The target is a bacterial glutaredoxin.

Target sequence: MSTDATPQPIAVTLVHSPACHFCDDAEEALHELSAEYAIDVSVVYIDSPLGRTLVAVHRPAMNPLVLVDGAFFSSGRLPRKKLIKLLESRGARLATAGR

Starting nanobody sequence: QVQLVETGGGLVQPGGSLRLSCTASGFDEVIPGMNWVRQAPGKGLEWLSRIGFSGKYTKYADSVKGRFTISRDNAKNTLYLQMNSLQPDDTAVYFCARLYGGGPGAEIGASSWGQGTQVTVSS

The two are predicted to dock like this:
């Protein structure tokens, strides 16, 4: 059985607003999670054409909007435990070198 | 189409310093986290550092922590690696990359790579 068990990266998109404390908190949490999970973290600014489209489609009640693989995940304060559960359920935890 | 171009490599004596640059284009309104990796002759890829999209948050491999500093200037679409106290073991081709889940002990998968810049540390 040929096994390349490298997990497919999960896209996490943060729609960022100016002067947004929850946006800074989300960035920090996502950066820390990148060390443990196969995620590709990106930002889209809310006032860009793509950002405006994403807000129009998902209509988040609060900033920031966070998408996982293009689907709505959260708005406002990033629910870190919920995100970790999702990443675990998709098998996204990175392999660590055993010693 | 995403393009990454590394510059700033060269020959330096042990204990010397170099600053690498990586200029990015083609990311279309999306600002990803970025990484530096290197490949020494005859060896595999080694992840060195990651920086988040804003530049506020960084991580380093233990092998370079305290000697190397990652930074970025998003107005110029440029990523930097300041390398101090260079040693012969730092001899490698250095790449910038958009990597998914990179970090200490992590498997490295990247959708785009630059051509690399050679750093040679030799007396």
């Amino acid at each position: 059985m040929s096994t390349d068990a490298t997990p497919q990266p999960i896209a996490v998109t943060l729609v960022h607003s100016p002067a947004c404390h929850f946006c800074d908190d989300a960035e920090e949490a996502l950066h820390e999670l990148s060390a443990e999970y196969a995620i590709d973290v990106s930002v889209v600014y809310i006032d860009s054409p793509l950002g405006r489209t994403l807000v129009a489609v998902h209509r988040p009640a609060m900033n920031p909007l966070v998408l996982v693989d293009g689907a709505f995940f959260s708005s406002g304060r990033l629910p870190r435990k919920k995100l970790i559960k999702l990443l675990e359920s998709r098998g996204a935890r990175l392999a660590t070198a055993g010693r | 189409q995403v393009q990454l171009v590394e510059t700033g490599g060269g020959l330096v004596q042990p204990g010397g310093s170099l600053r690498l640059s990586c200029t990015a284009s083609g990311f279309d309104e999306v600002i990803p986290g970025m990484n530096w990796v290197r490949q020494a002759p005859g060896k595999g890829l080694e992840w060195l550092s990651r920086i988040g999209f804003s530049g506020k948050y960084t991580k380093y491999a233990d092998s370079v922590k305290g000697r190397f500093t990652i930074s970025r200037d998003n107005a110029k679409n440029t990523l930097y690696l300041q390398m101090n106290s260079l040693q012969p073991d730092d001899t490698a081709v250095y790449f910038c990359a958009r990597l998914y889940g990179g970090g200490p002990g992590a498997e490295i998968g990247a959708s785009s790579w630059g051509q690399g810049t050679q750093v040679t540390v030799s007396s």

All structures and outcomes here are computed rather than measured, so every effect on binding is a prediction.

## Variant 1: G33→P

In the binder's CDR1, G33 makes a backbone hydrogen bond with target V41. With proline here, the design ranks far better and becomes the incumbent. P33 rests against V41 in place of that bond, while binder V30, R98 and S111 gain contacts along the same target strand. The ring probably adds surface and steadies the loop.

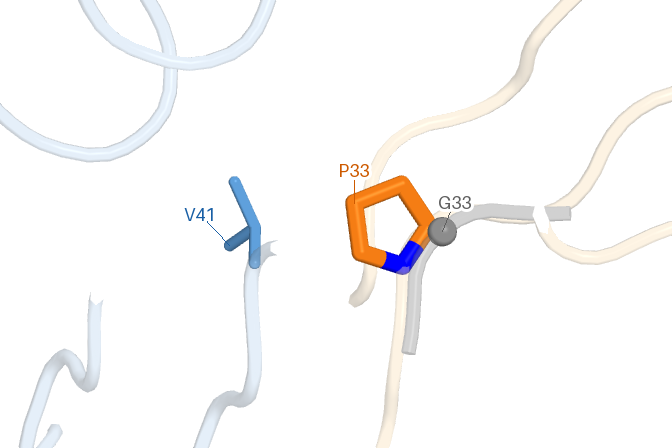
G33→P beside target V41, with the old side chain in gray, the new in orange and the target in blue. Throughout, dashed lines are the polar contacts of just the one model drawn; some don't hold up in repeat predictions, and the text doesn't count them.

## Variant 2: F53→R

The binder's F53, in CDR2, lies against target H16, E27, V43 and Y45. Arginine ranks far worse, with no reliable pose for the complex. A flexible, charged side chain is likely a poor substitute for a ring on this partly hydrophobic patch.

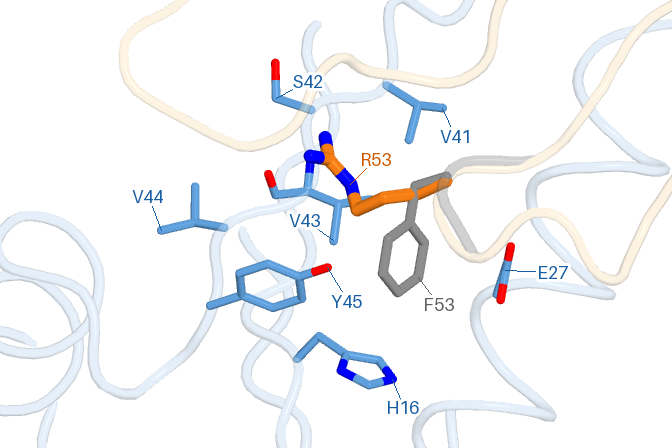
F53→R laid onto the earlier pose, near target H16, E27, V43 and Y45.

## Variant 3: G109→L

G109, in the binder's CDR3, has no steady contact with the target. The leucine variant ranks better and takes over as incumbent. L109 reaches target P7, and binder G101 and G102 gain backbone hydrogen bonds with target I39 and S34. The added hydrophobic contact may help seat the loop.

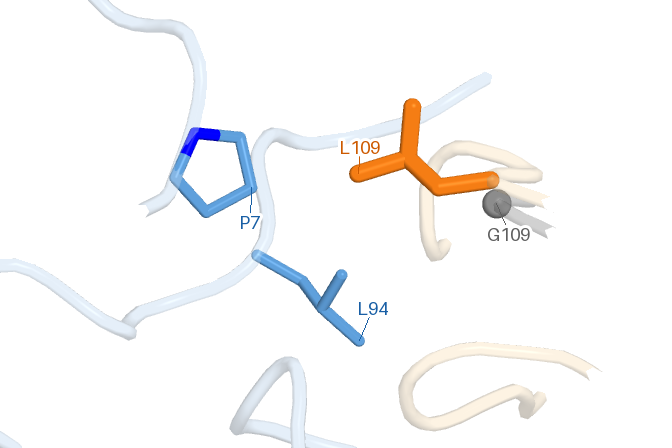
G109→L with target P7 and L94.

## Variant 4: Y57→K

Binder Y57, in CDR2, spans E27, E28 and H31 on a target helix. This replacement ranks far worse. Lysine forms a salt bridge with E28 but loses the other two partners, suggesting that a charge pair cannot make up for the ring's broad coverage.

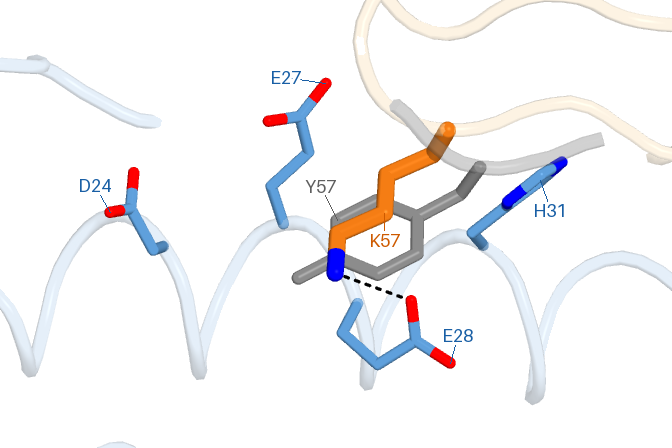
Y57→K with target D24, E27, E28 and H31.

## Variant 5: Y57→L, R98→L, E107→I

Binder Y57 covers the helix. In CDR3, R98 forms a salt bridge with target D40 and hydrogen bonds with V41 and S42, while binder E107 meets target A95. Together the replacements rank far worse and leave the pose uncertain. Losing R98's polar network is a plausible cause, but no single change can be blamed.

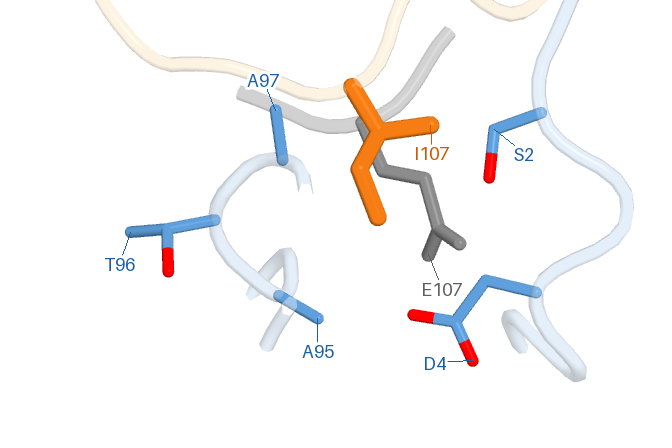
E107→I with target A95, T96 and A97.

## Variant 6: F53→I, R98→H, S111→I

Binder F53 sits against target H16, E27 and V43. Binder R98 pairs with target D40, which binder S111 only grazes. The combination ranks far worse. Without a dependable pose, one can only suspect that losing the F53 ring, the long arginine or both is responsible.

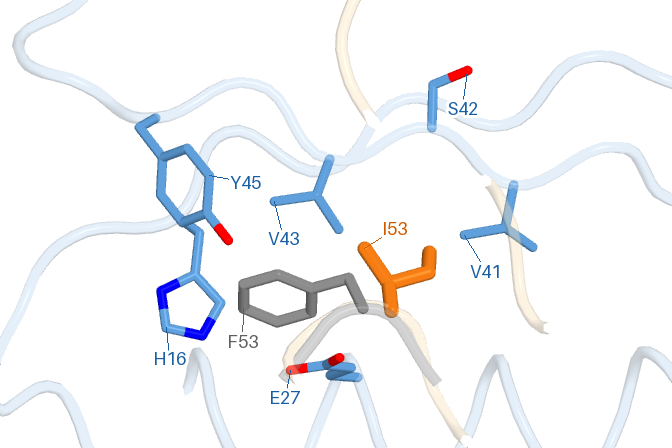
F53→I with target H16, E27, V43 and Y45.

## Variant 7: E29→D

In CDR1, binder E29 touches target P49 and L50 and hydrogen bonds to the L50 backbone. The ranking is about the same, so the incumbent stays. Aspartate keeps that bond and trades P49 for target S48, so either acid seems to serve.

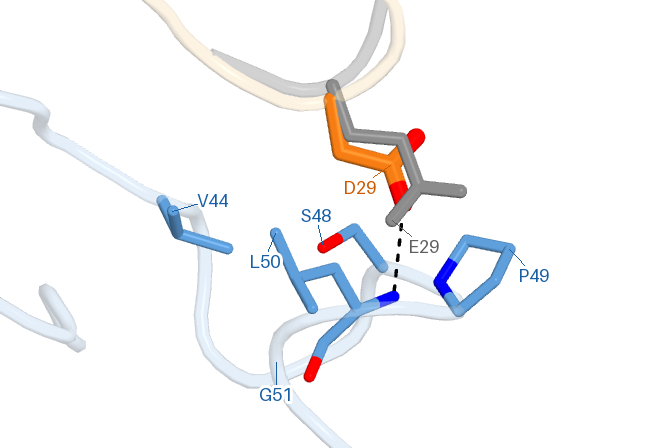
E29→D with target S48, P49 and L50.

## Variant 8: E29→D, G52→S, G102→F

Binder E29 meets target P49 and L50, G52 in CDR2 skims target E27 and H31, and G102 in CDR3 shares a backbone hydrogen bond with target S34. This variant ranks better, and all three replacements enter the incumbent.

D29 behaves as before, S52 hydrogen bonds to target E27, and F102 lies over target S34 and A35. Since E29→D alone makes little difference, the gain probably comes from the new side chains facing the helix, though their shares are not separated.

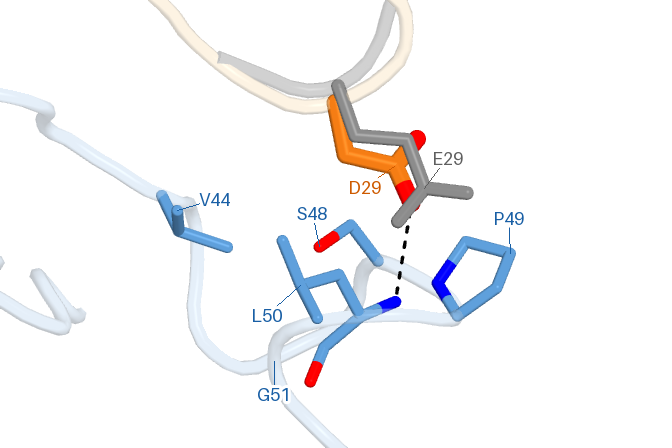
E29→D near target V44, S48, P49, L50 and G51.

## Variant 9: R50→P

At the start of CDR2, binder R50 leans on target H31 and hydrogen bonds to S34. Proline ranks worse. It still touches H31 but cannot donate the hydrogen bond, and binder Y57, K59 and S111 each lose a contact. The missing bond and a constrained backbone may both contribute.

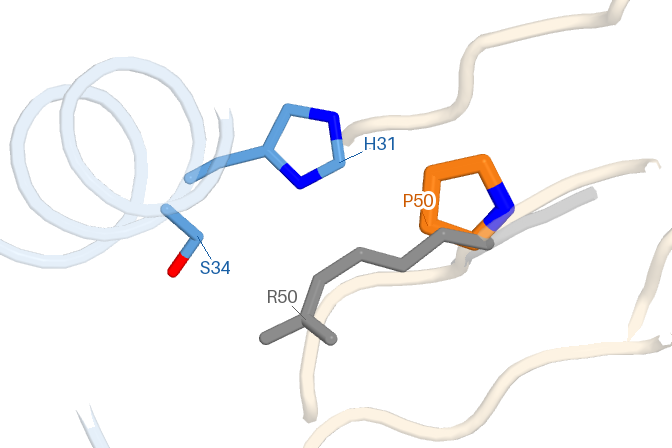
R50→P with target H31 and S34.

## Variant 10: S54→Y, Y100→Q, S111→H

Binder S54, in CDR2, hydrogen bonds to target E27. In CDR3, Y100 covers target P9, A38 and D40, and binder S111 hydrogen bonds to D40. The result ranks far worse, and the binder adopts a different pose. Y54 meets target S17, P18 and D24, while Q100 and H111 find no steady partner. Extra bulk at position 54, lost CDR3 contacts or both could drive the shift.

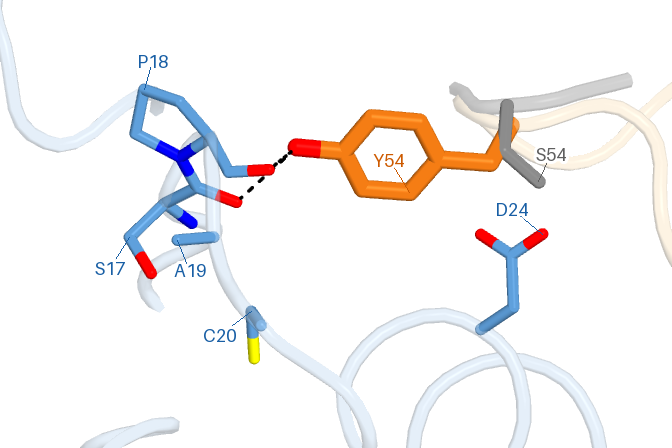
S54→Y with the old binder laid onto the new pose, near target S17, P18 and D24.

## Variant 11: F53→I

The incumbent's F53 contacts target H16, E27, V43 and Y45. On its own, isoleucine ranks far worse. It retains only the V43 contact and makes a backbone hydrogen bond to E27. Hydrophobicity alone appears insufficient: as with arginine, the broad ring is missing.

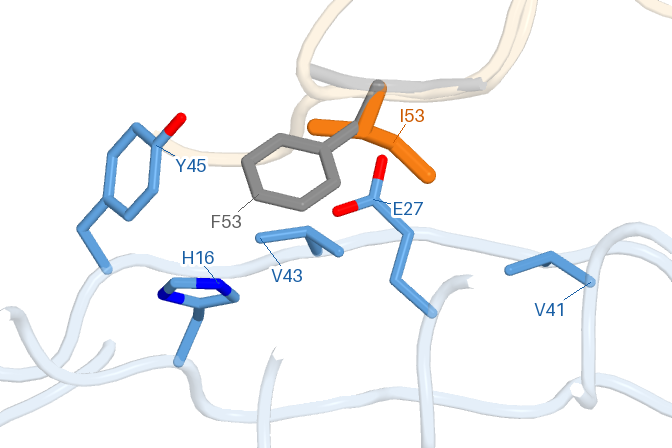
F53→I among target H16, E27, V41, V43 and Y45.

## Variant 12: S54→D

Binder S54 hydrogen bonds to target E27 through both backbone and side chain. With aspartate, the design ranks far worse and cannot be placed reliably. The likely trouble is a negative charge close to the target's acidic D24 and E27.

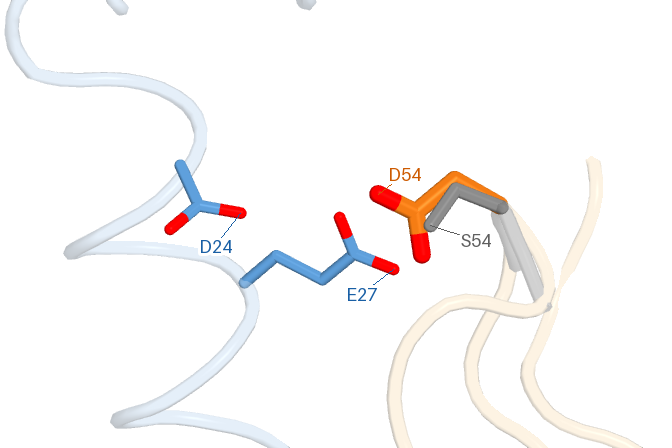
S54→D laid onto the earlier pose, beside target D24 and E27.

## Variant 13: F102→L

Binder F102 covers target S34 and A35 at the end of the helix. Leucine ranks worse. It only brushes those residues and target L94, suggesting that the larger, flatter ring fills this space more fully.

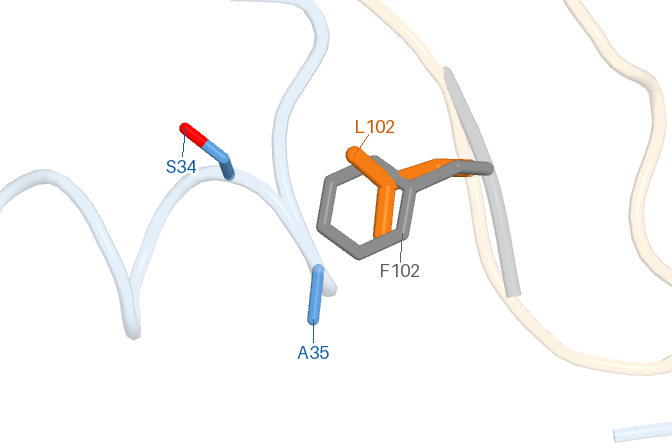
F102→L with target S34 and A35.

## Variant 14: T58→V

Binder T58, in CDR2, makes only glancing contact with target H31. The variant ranks about level with the incumbent and is not kept. Valine is similar in size and just as peripheral, so the threonine hydroxyl seems to matter little.

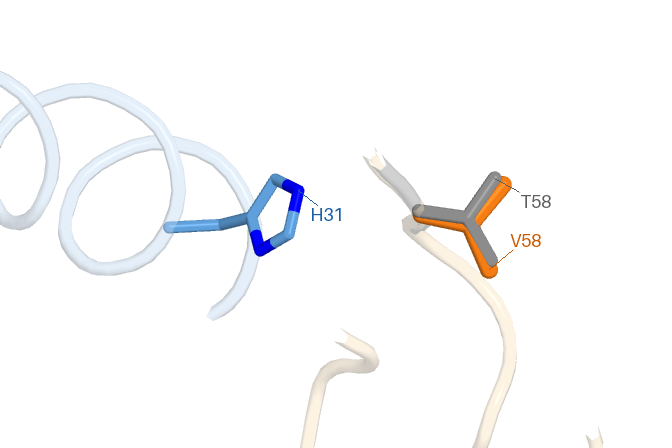
T58→V with target H31.

## Variant 15: S52→L

Binder S52 sits against target E27 and hydrogen bonds to it. The leucine replacement ranks far worse. L52 touches target E27 and H31, but the serine's bond is gone, as are those from binder S54 to E27. A bulky nonpolar group probably disrupts this tight polar cluster.

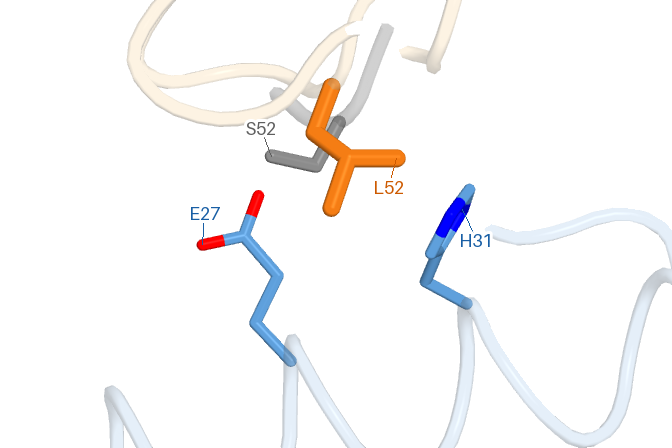
S52→L with target E27 and H31.

## Variant 16: I31→L, S52→R, S111→H

In CDR1, binder I31 pairs its backbone with target V43 and touches Y45. Binder S52 and S111 hydrogen bond to target E27 and D40, respectively. This trio ranks far worse and yields no trustworthy pose. Crowding at position 52 would fit the S52→L result, but the other replacements may contribute.

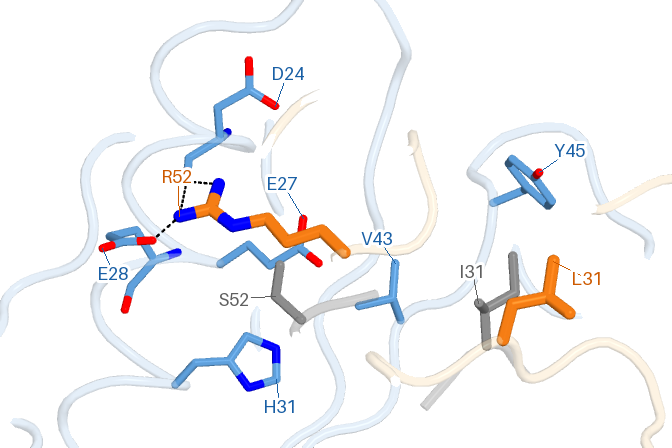
S52→R and I31→L with target E27, H31, V43 and Y45.

## Variant 17: R50→H

Binder R50 reaches both H31 and S34 on the target helix. Histidine ranks worse. It hydrogen bonds to H31 but loses S34, and binder Y57, K59 and S111 shed the same contacts as with proline. Both results suggest that arginine's reach matters.

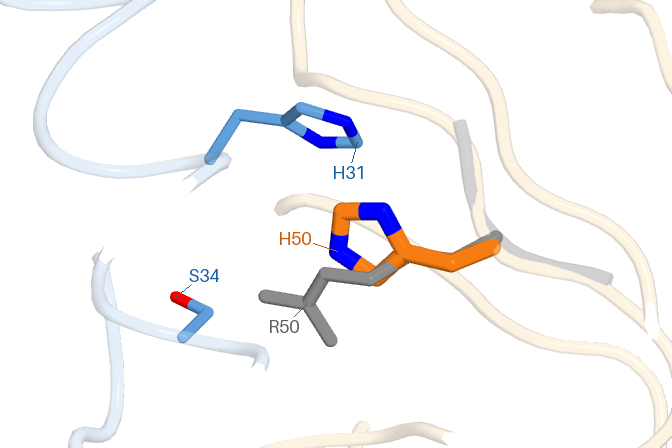
R50→H with target H31 and S34.

## Variant 18: I31→T, Y100→A, L109→E

Binder I31 meets target V43 and Y45, binder Y100 covers target P9, A38 and D40, and binder L109 now only grazes target L94. The set ranks worse. T31 keeps the backbone bond but loses Y45, A100 keeps its partners and adds a backbone bond with target I39, and E109 has no steady contact. Reduced hydrophobic surface may explain the drop, though no replacement is isolated.

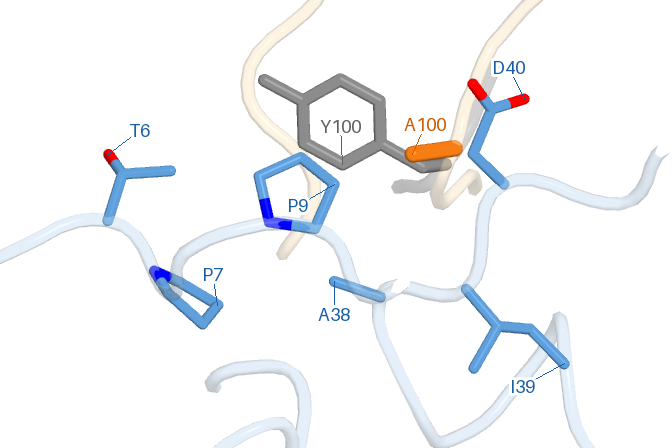
Y100→A with target P9, A38, I39 and D40.

## What this target wants

The best design overall is variant 8, which carries E29→D, G33→P, G52→S, G102→F and G109→L and ranks far better than the start.

Final sequence: QVQLVETGGGLVQPGGSLRLSCTASGFDDVIPPMNWVRQAPGKGLEWLSRISFSGKYTKYADSVKGRFTISRDNAKNTLYLQMNSLQPDDTAVYFCARLYGFGPGAEILASSWGQGTQVTVSS

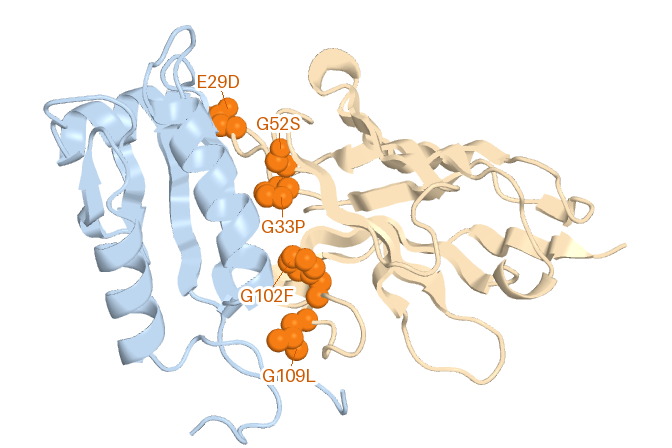
The final complex, with the target in pale blue, the binder in pale orange and side chains that differ from the start as orange spheres.

The predictions favor a binder that engages both the target strand from D40 to Y45 and the helix from D24 to A35. Along the strand, they prefer proline to glycine at binder position 33. Binder I31 supplies backbone pairing, R98 a salt bridge and Y100 a broad contact, although these three are only ever replaced alongside other residues.

Toward the helix, the predictions favor aromatic rings at binder positions 53, 57 and 102, small hydrogen bond donors at 52 and 54 around target E27, and a long arginine at 50. Leucine is preferred to glycine at binder position 109, though its contact with target P7 does not persist. Binder positions 29 and 58 tolerate the conservative replacements tried.

For predicted binding, avoid trading those rings for aliphatic or charged side chains, crowding the two serines, or placing an acid beside target D24 and E27.